Client: The target is a chemotaxis sensory transducer from Clostridia.

Target sequence: MSDFMTSAQDFSKRRVQLAYLDITEQETELMAAHKDLFIKEAERVVEGFYQHLLNFSYLKELIEKHSTVEKLKGVQKRYFISLCDPLDHAYIETRLAIGKKHQQIGLYPKWYMGAYQIYHSEIQRILAEHHGAGTEAYKQALEAFMKRINLDMQLAIENYILDQLQQLISFQQDIGSVAEIIDDIAEQTNMLSLNASIEAARAGDHGRTFAVVAQEVRKLAERSSQSARDIAKMVSSNQEAIEKMKKSSEE

Starting nanobody: QVQLQESGGGLVQAGGSLRLSCAASGSVGLIKSTGWYRQAPGKLRELVAAISSGGGLSYADSVKGRFTISRDNAKNTVYLQMNSLKAEDTAVYYCNADVYEELFVFPYWGQGTQVTVSS

Modelled complex:
Amino acid sequence: MSDFMTSAQDFSKRRVQLAYLDITEQETELMAAHKDLFIKEAERVVEGFYQHLLNFSYLKELIEKHSTVEKLKGVQKRYFISLCDPLDHAYIETRLAIGKKHQQIGLYPKWYMGAYQIYHSEIQRILAEHHGAGTEAYKQALEAFMKRINLDMQLAIENYILDQLQQLISFQQDIGSVAEIIDDIAEQTNMLSLNASIEAARAGDHGRTFAVVAQEVRKLAERSSQSARDIAKMVSSNQEAIEKMKKSSEE
Amino acid sequence: QVQLQESGGGLVQAGGSLRLSCAASGSVGLIKSTGWYRQAPGKLRELVAAISSGGGLSYADSVKGRFTISRDNAKNTVYLQMNSLKAEDTAVYYCNADVYEELFVFPYWGQGTQVTVSS
Repeated sequence: MSDFMTSAQDFSKRRVQLAYLDITEQETELMAAHKDLFIKEAERVVEGFYQHLLNFSYLKELIEKHSTVEKLKGVQKRYFISLCDPLDHAYIETRLAIGKKHQQIGLYPKWYMGAYQIYHSEIQRILAEHHGAGTEAYKQALEAFMKRINLDMQLAIENYILDQLQQLISFQQDIGSVAEIIDDIAEQTNMLSLNASIEAARAGDHGRTFAVVAQEVRKLAERSSQSARDIAKMVSSNQEAIEKMKKSSEE
Repeated sequence: QVQLQESGGGLVQAGGSLRLSCAASGSVGLIKSTGWYRQAPGKLRELVAAISSGGGLSYADSVKGRFTISRDNAKNTVYLQMNSLKAEDTAVYYCNADVYEELFVFPYWGQGTQVTVSS
């Protein structure tokens, strides 16, 4: 499978994920019917969201480094409202991309995942106020949105896992490249020590001490070459194991 | 912020060709990707082809080898060349752009253009 998008196997993975969460097509219409409510409430929700986040210096510093609270409130409103959007391939792709962007700025998963609790609490309040707590309409809407939040959380963390596995693959490739360089240096050192042994032999008694040093350098070169080859074997084995983990995490 | 206008749809005989165009206008932020989706009646909207800002290409298995996505950066336009069209290619085709906006990514959509492949 050379292309990622819309393959039967890739979409089949998402169908299993959605089925496990018991997400149904009927909920799409139910959630879409709340879009005007979410638009109406978005300002209040986002104000409270950032009021909470700014109590934590780690998050405040991260926001100030990469954006501003004013700019983020606008896009956060759009994100909140988009929870009412149809659940399709495009929804999933943009959610994965949002998670990747937050990972790239160094936001630890506990903060990203924990922020969804703020949405859980706000959605619970909004739906209770709109439908009345304890009604069937409230229960059905809350269940649908909580399943969507759970899905969004899963999609957010997926990029952290896959990016870490890819970084491990790249690190193994770098180690393998260094091992190859060490092997080449060891082979050159071995040849130089051979040449030194030859010159020591030509010098007769005058080269005796030099010959001993040349032999010790040759032994060191051979040990270095063997160590580099052992590293290359470990790299190859590690890369196989990481690829198996990567395939398993994509199931 | 970003506005997308599709053109080039229509009725075509099986085995024929069409070229779809999508012109982007408005405030173009940092674009992650542009591409084409399609939706047949009673089905979910599915990706057909996409091109990333770095030039990486993606195709659905069902269209690979028959469809080609390309981009003209000077015109802010993305094309979908559709060859060897089949009846199952009948759908509304939507242009899409995924745009980075502050730590978020949002999809933008055109209104869609109908492609109908007759036997």

Consultant: All structures and binding outcomes here are model predictions, and none is an experimental finding.

Client: Numbering sequentially along each chain, what does the binder change p.Glu101Asn in CDR3 do?

Consultant: It is predicted to be severely damaging. Glu101 forms a salt bridge with target Arg78, and with neutral, shorter asparagine the model finds no reliable binding position. That charge pairing probably helps anchor the loop.

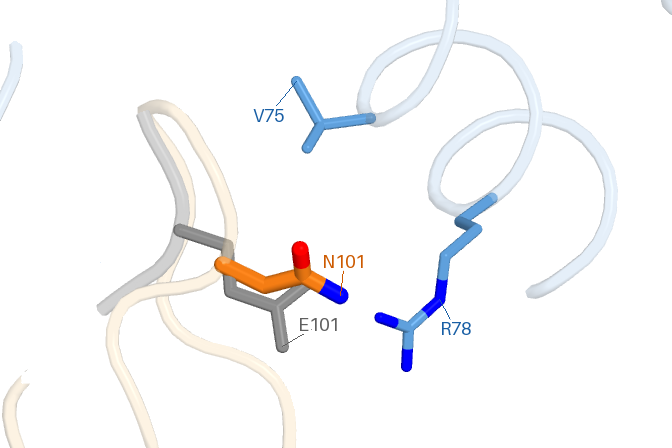
p.Glu101Asn is overlaid on the starting pose near target Val75 and Arg78, with the old side chain gray, the new one orange and target residues blue. Dashes in these pictures mark polar contacts in a single prediction; the text counts only contacts that most of the models share.

Client: What about p.Val105Asn, also in CDR3?

Consultant: Computed binding goes down sharply. Val105 rests against target Thr94, Ala97 and Ile98, whereas the mutant has no dependable pose. This largely nonpolar patch likely offers an amide little in return for shedding its water.

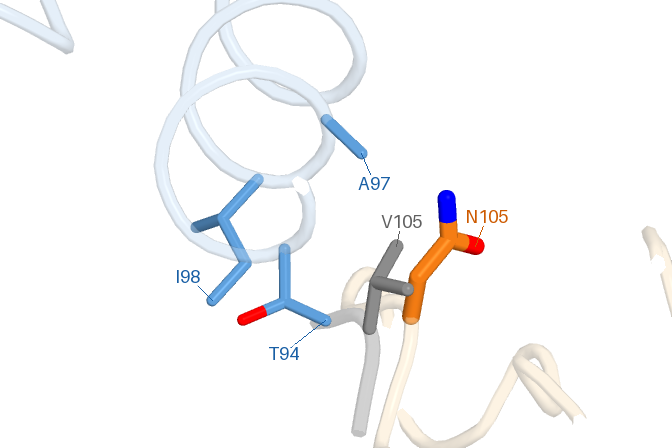
p.Val105Asn is overlaid on the starting pose beside target Thr94, Ala97 and Ile98.

Client: And p.Phe106Tyr with p.Tyr108Asn, further along that loop?

Consultant: This mutant is far less likely to bind, by the model. Phe106 lies against target Val75, Arg78 and Tyr79, while Tyr108 hydrogen-bonds to that same arginine. The mutant's placement is uncertain, and the effects of the added hydroxyl and the lost ring cannot be separated.

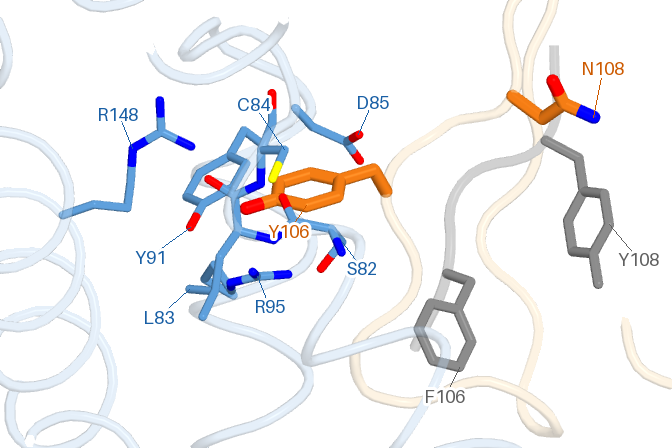
p.Phe106Tyr and p.Tyr108Asn are overlaid on the starting pose, with target residues including Ser82, Leu83 and Tyr91.

Client: How does p.Gly56Glu in CDR2 fare?

Consultant: The modelled interface improves, making this mutant the current lead. Gly56 has no lasting contact. Glutamate reaches target Ser2 and Phe4, hydrogen-bonding to Ser2 and the backbone of Asp3. These additions seem to outweigh the nearby negative charge of Asp3.

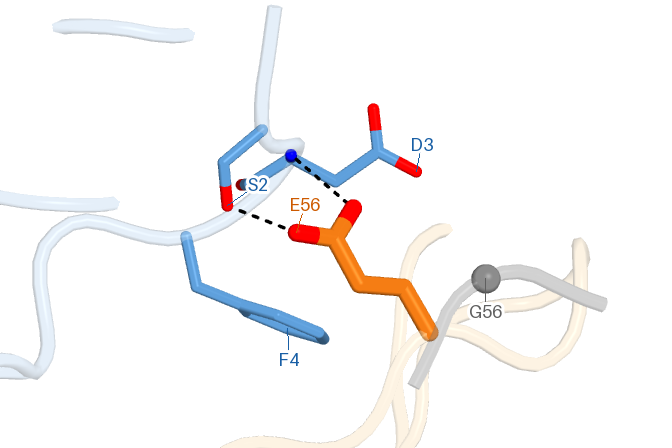
p.Gly56Glu is shown with target Ser2, Asp3 and Phe4.

Client: On that background, what does p.Ser33Thr in CDR1 do?

Consultant: It is predicted to be tolerated, with no clear gain, so the current lead stays. Ser33 touches target Phe4, while threonine keeps no consistent contact. That interaction appears dispensable.

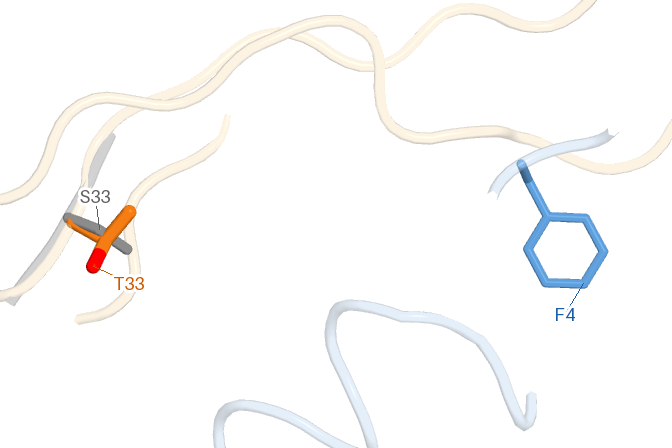
p.Ser33Thr is shown with target Phe4.

Client: What about p.Ser33Phe together with p.Tyr59Leu in CDR2?

Consultant: The pair is computed to be strongly unfavorable. Phe33 only grazes target Phe4, and binder Lys32 loses its contact with target Ala97. Neither residue at binder position 59 steadily touches the target. A bulky ring might disturb CDR1, or losing the tyrosine might affect the nanobody itself, but neither change is isolated.

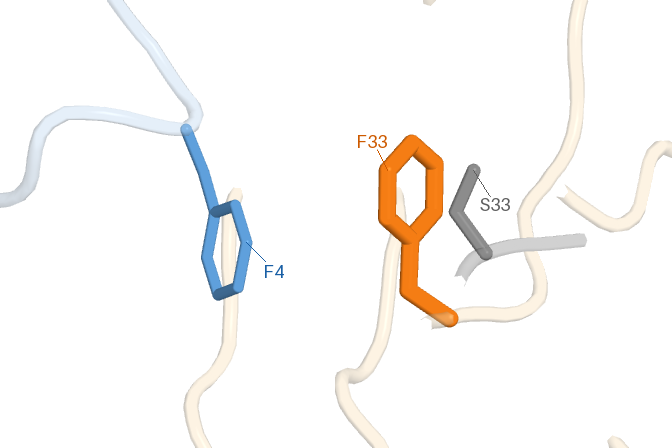
p.Ser33Phe is shown with target Phe4.

Client: And p.Lys32Met in CDR1 with p.Leu103Arg in CDR3?

Consultant: The modelled interface deteriorates badly, leaving no trustworthy pose. In the current lead, Lys32 forms a salt bridge with target Glu93 and touches Ala97, while Leu103 nestles against target Leu72 and Ile105. The mutant removes one charge from its partner and introduces another at a hydrophobic patch. Either could be costly.

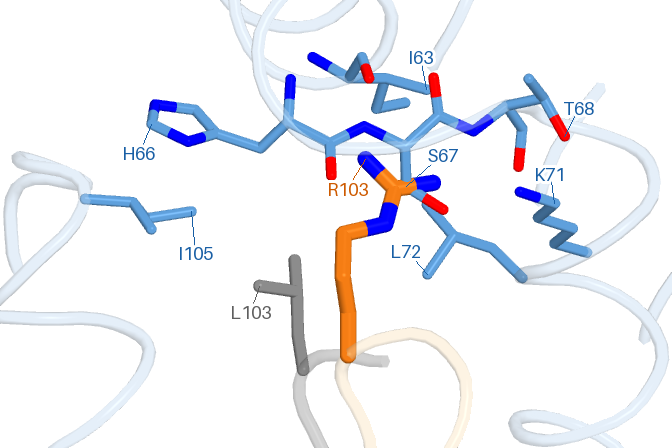
p.Leu103Arg is overlaid on the earlier pose among target residues including Ser67, Lys71, Leu72 and Ile105.

Client: What happens with p.Asp98Leu in CDR3?

Consultant: Computed binding goes up, and this becomes the current lead. Asp98 only skims target Glu93 and Thr94, whereas leucine settles against Glu93. It plausibly helps both by removing a negative charge near that glutamate and by adding nonpolar contact.

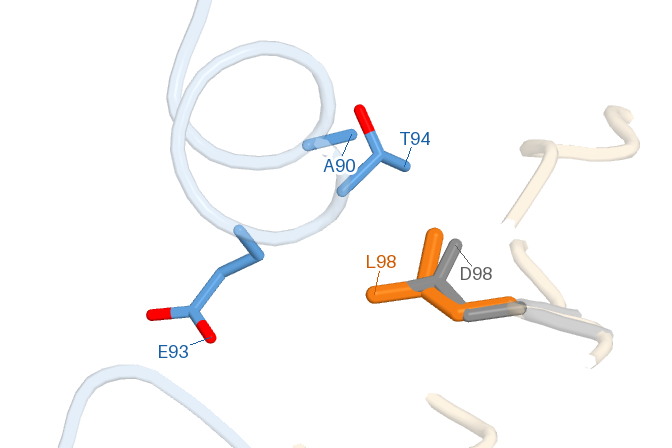
p.Asp98Leu is shown with target Ala90, Glu93 and Thr94.

Client: How about p.Phe106Gly?

Consultant: It is predicted to be highly damaging. The ring's contacts with target Val75 and Arg78 disappear, and binder Phe104 also loses target His102. Binder Glu101 now touches target Val75, evidently without compensating. Glycine probably leaves a gap and loosens the loop.

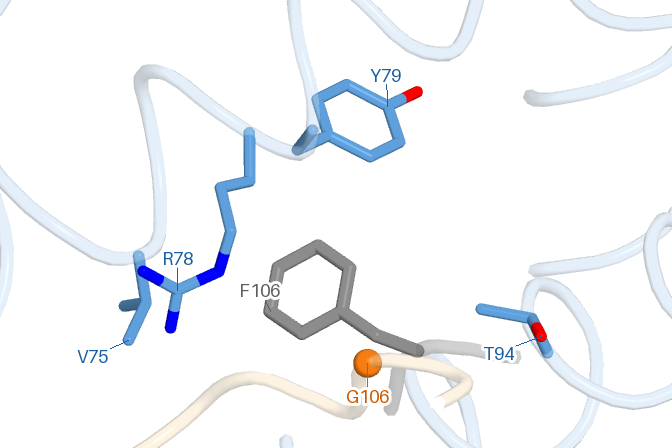
p.Phe106Gly is shown with target Val75, Arg78, Tyr79 and Thr94.

Client: And p.Tyr108Gln?

Consultant: Computed binding is essentially unchanged, and the change is not kept. The hydrogen bond to target Arg78 is lost, glutamine finds no steady partner, and binder Glu101 gains contact with target Val75. The tyrosine's bond therefore looks optional.

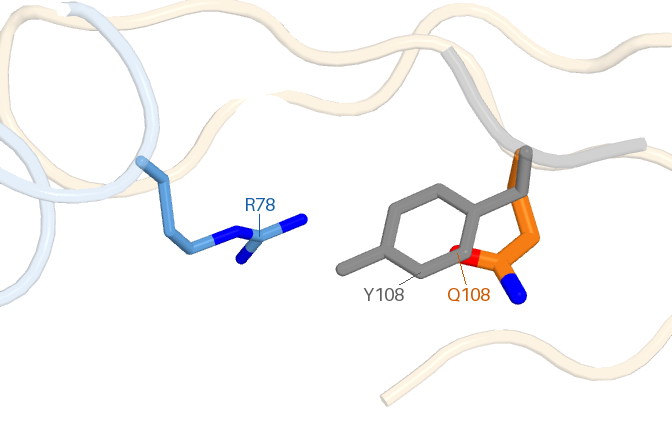
p.Tyr108Gln is shown with target Arg78.

Client: What about p.Ser33Asn combined with p.Tyr100Trp in CDR3?

Consultant: The combination is predicted to be advantageous and becomes the current lead. Ser33 has no stable contact at this stage, but asparagine touches target Met5 and hydrogen-bonds to Glu93. Tryptophan keeps the tyrosine's contact with target Lys101 and extends to Ala97. Binder Leu103 also gains target Lys101, while binder Glu56 loses its hydrogen bond to target Ser2. Both the amide and the broader ring could contribute, so the credit belongs to the pair.

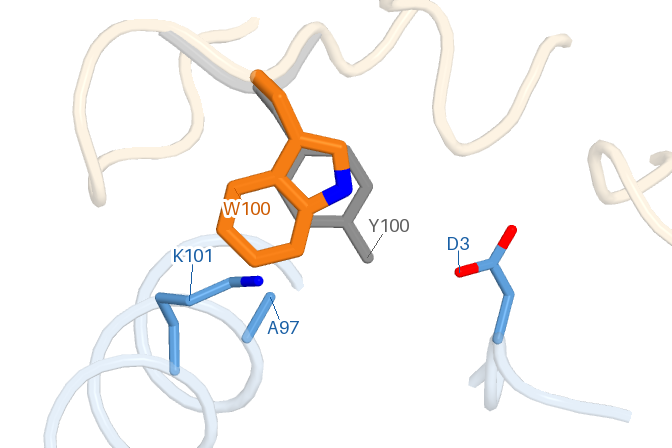
p.Tyr100Trp is shown with target Asp3, Ala97 and Lys101.

Client: What does p.Tyr108Lys do?

Consultant: This mutant is less likely to bind, by the model. Lysine gives up the hydrogen bond to target Arg78 and makes no lasting replacement. Since glutamine loses the same bond without a penalty, a positive charge near the arginine is the likelier problem.

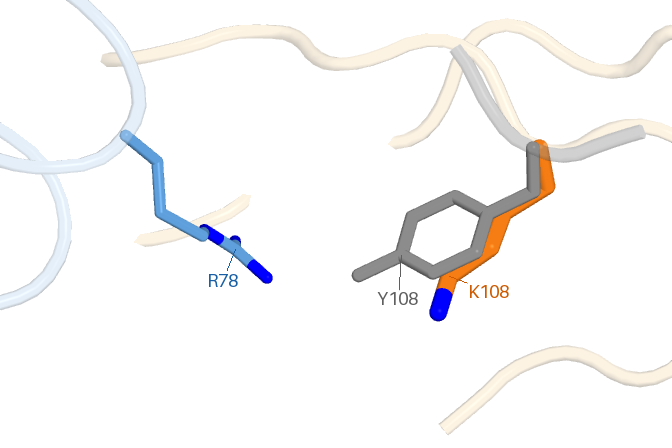
p.Tyr108Lys is shown with target Arg78.

Client: And p.Ser52Asp in CDR2 with p.Phe104Ile in CDR3?

Consultant: Together they are computed to be unfavorable. Phe104 spans target Val75, Gln76, Tyr79, Ile98 and His102, while isoleucine retains only Val75 and Ile98. Position 52 loses its faint contact with target Asp3 and Met5. The pose shifts, and binder Glu102 picks up target Leu72. A less well filled pocket could explain the decline, though repulsion between the aspartates may contribute.

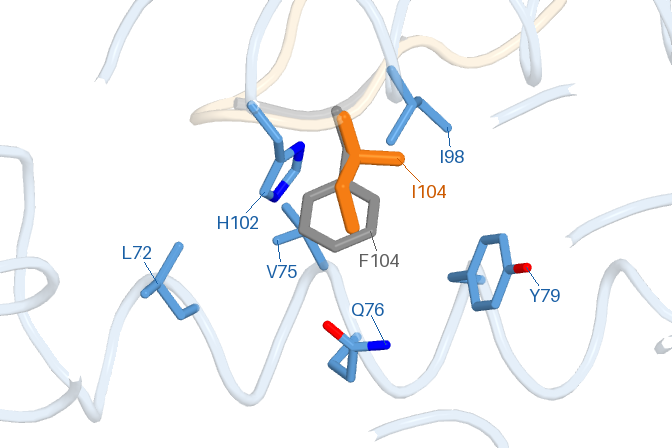
p.Phe104Ile is shown with target Leu72, Val75, Gln76, Tyr79, Ile98 and His102.

Client: How does p.Pro107Ala in CDR3 fare?

Consultant: It is predicted to be tolerated but brings no gain, so proline stays. Proline brushes target Arg78 and Thr94, and alanine just as lightly meets Ala90 and Thr94. The proline ring seems unnecessary here.

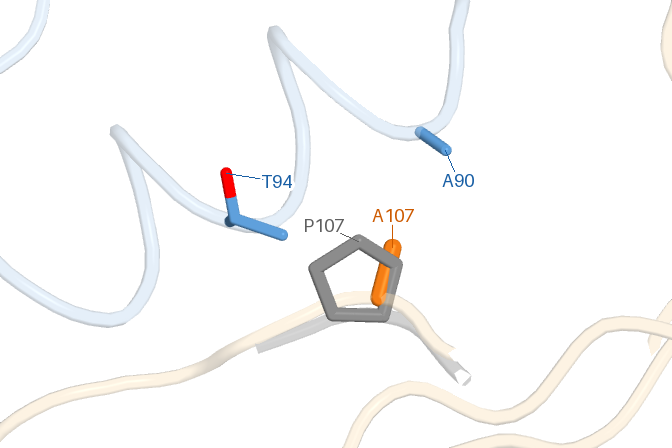
p.Pro107Ala is shown with target Ala90 and Thr94.

Client: What about p.Val105Gln with p.Pro107Leu?

Consultant: Computed binding drops steeply, and the model cannot place the mutant reliably. Glutamine puts an amide where valine meets target Thr94, Ala97 and Ile98, echoing the asparagine result. Still, the larger leucine at lightly engaged position 107 may share responsibility.

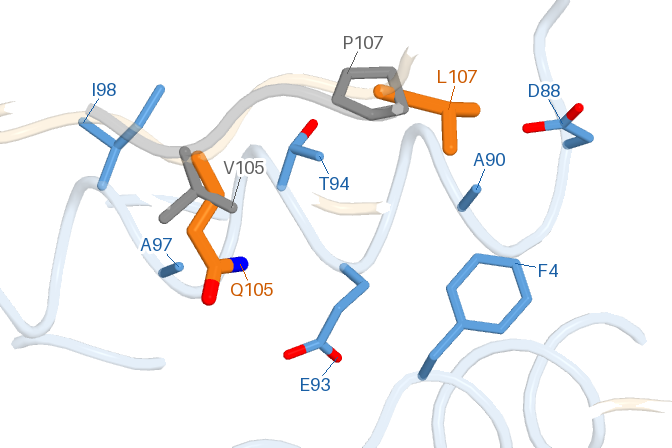
p.Val105Gln and p.Pro107Leu are overlaid on the earlier pose near target residues including Ala90, Thr94, Ala97 and Ile98.

Client: And p.Val105Ile?

Consultant: The modelled interface deteriorates, though less than with asparagine. Isoleucine keeps valine's contacts with target Thr94, Ala97 and Ile98, but binder Lys32 loses target Ala97. The site may be too snug for an extra carbon, suggesting that size matters alongside hydrophobicity.

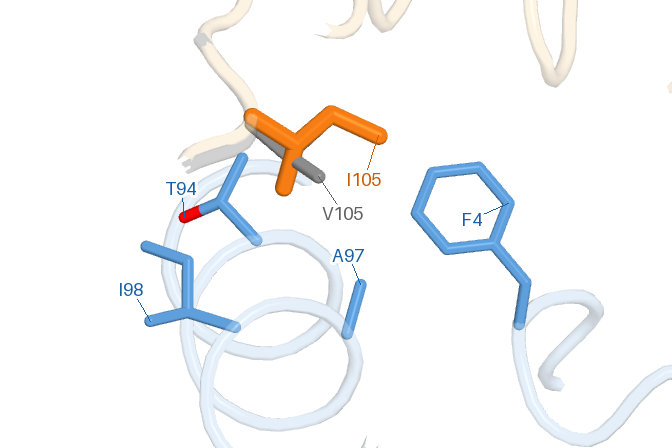
p.Val105Ile is shown with target Phe4, Thr94, Ala97 and Ile98.

Client: Which design comes out best overall?

Consultant: The one carrying p.Ser33Asn, p.Gly56Glu, p.Asp98Leu and p.Tyr100Trp. It is predicted to be far more likely to bind than the starting nanobody, with a confidently modelled interface.

Its sequence is: QVQLQESGGGLVQAGGSLRLSCAASGSVGLIKNTGWYRQAPGKLRELVAAISSGGELSYADSVKGRFTISRDNAKNTVYLQMNSLKAEDTAVYYCNALVWEELFVFPYWGQGTQVTVSS

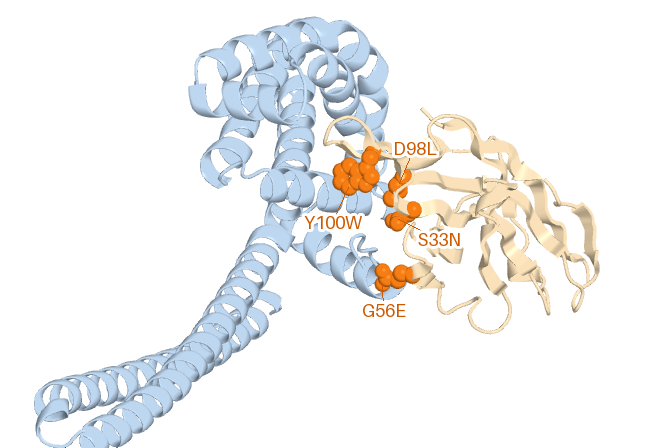
The whole final complex is shown with the target pale blue, the binder pale orange and the changed side chains as orange spheres.

Client: What does this target want from a binder?

Consultant: The predictions favor a hydrophobic CDR3 core against the target's helices. That means leucine at binder position 103 against target Leu72 and Ile105, phenylalanines at 104 and 106 around target Val75, and compact valine at 105 against target Thr94, Ala97 and Ile98. The evidence is most direct for 105 and 106, since 103 and 104 change only in pairs.

Around that core, the model favors complementary charges and hydrogen bonds: binder Glu101 with target Arg78, and binder Lys32 and Asn33 with target Glu93. It also favors nonpolar Leu98 against that glutamate and, in combination with Asn33, Trp100 over target Ala97 and Lys101. Glu56 is computed to help when introduced, although its contacts do not persist in the final model. Binder Glu102 hydrogen-bonds to target Ser67, and framework Tyr37, Leu47 and Trp109 cover target His89 and Ala90, but these positions are untested.

Binder positions 107 and 108 accept alanine and glutamine, respectively. The predictions argue against polar or larger side chains at 105, removing the ring at 106, losing the negative charge at 101, and placing a positive charge at 108 beside target Arg78.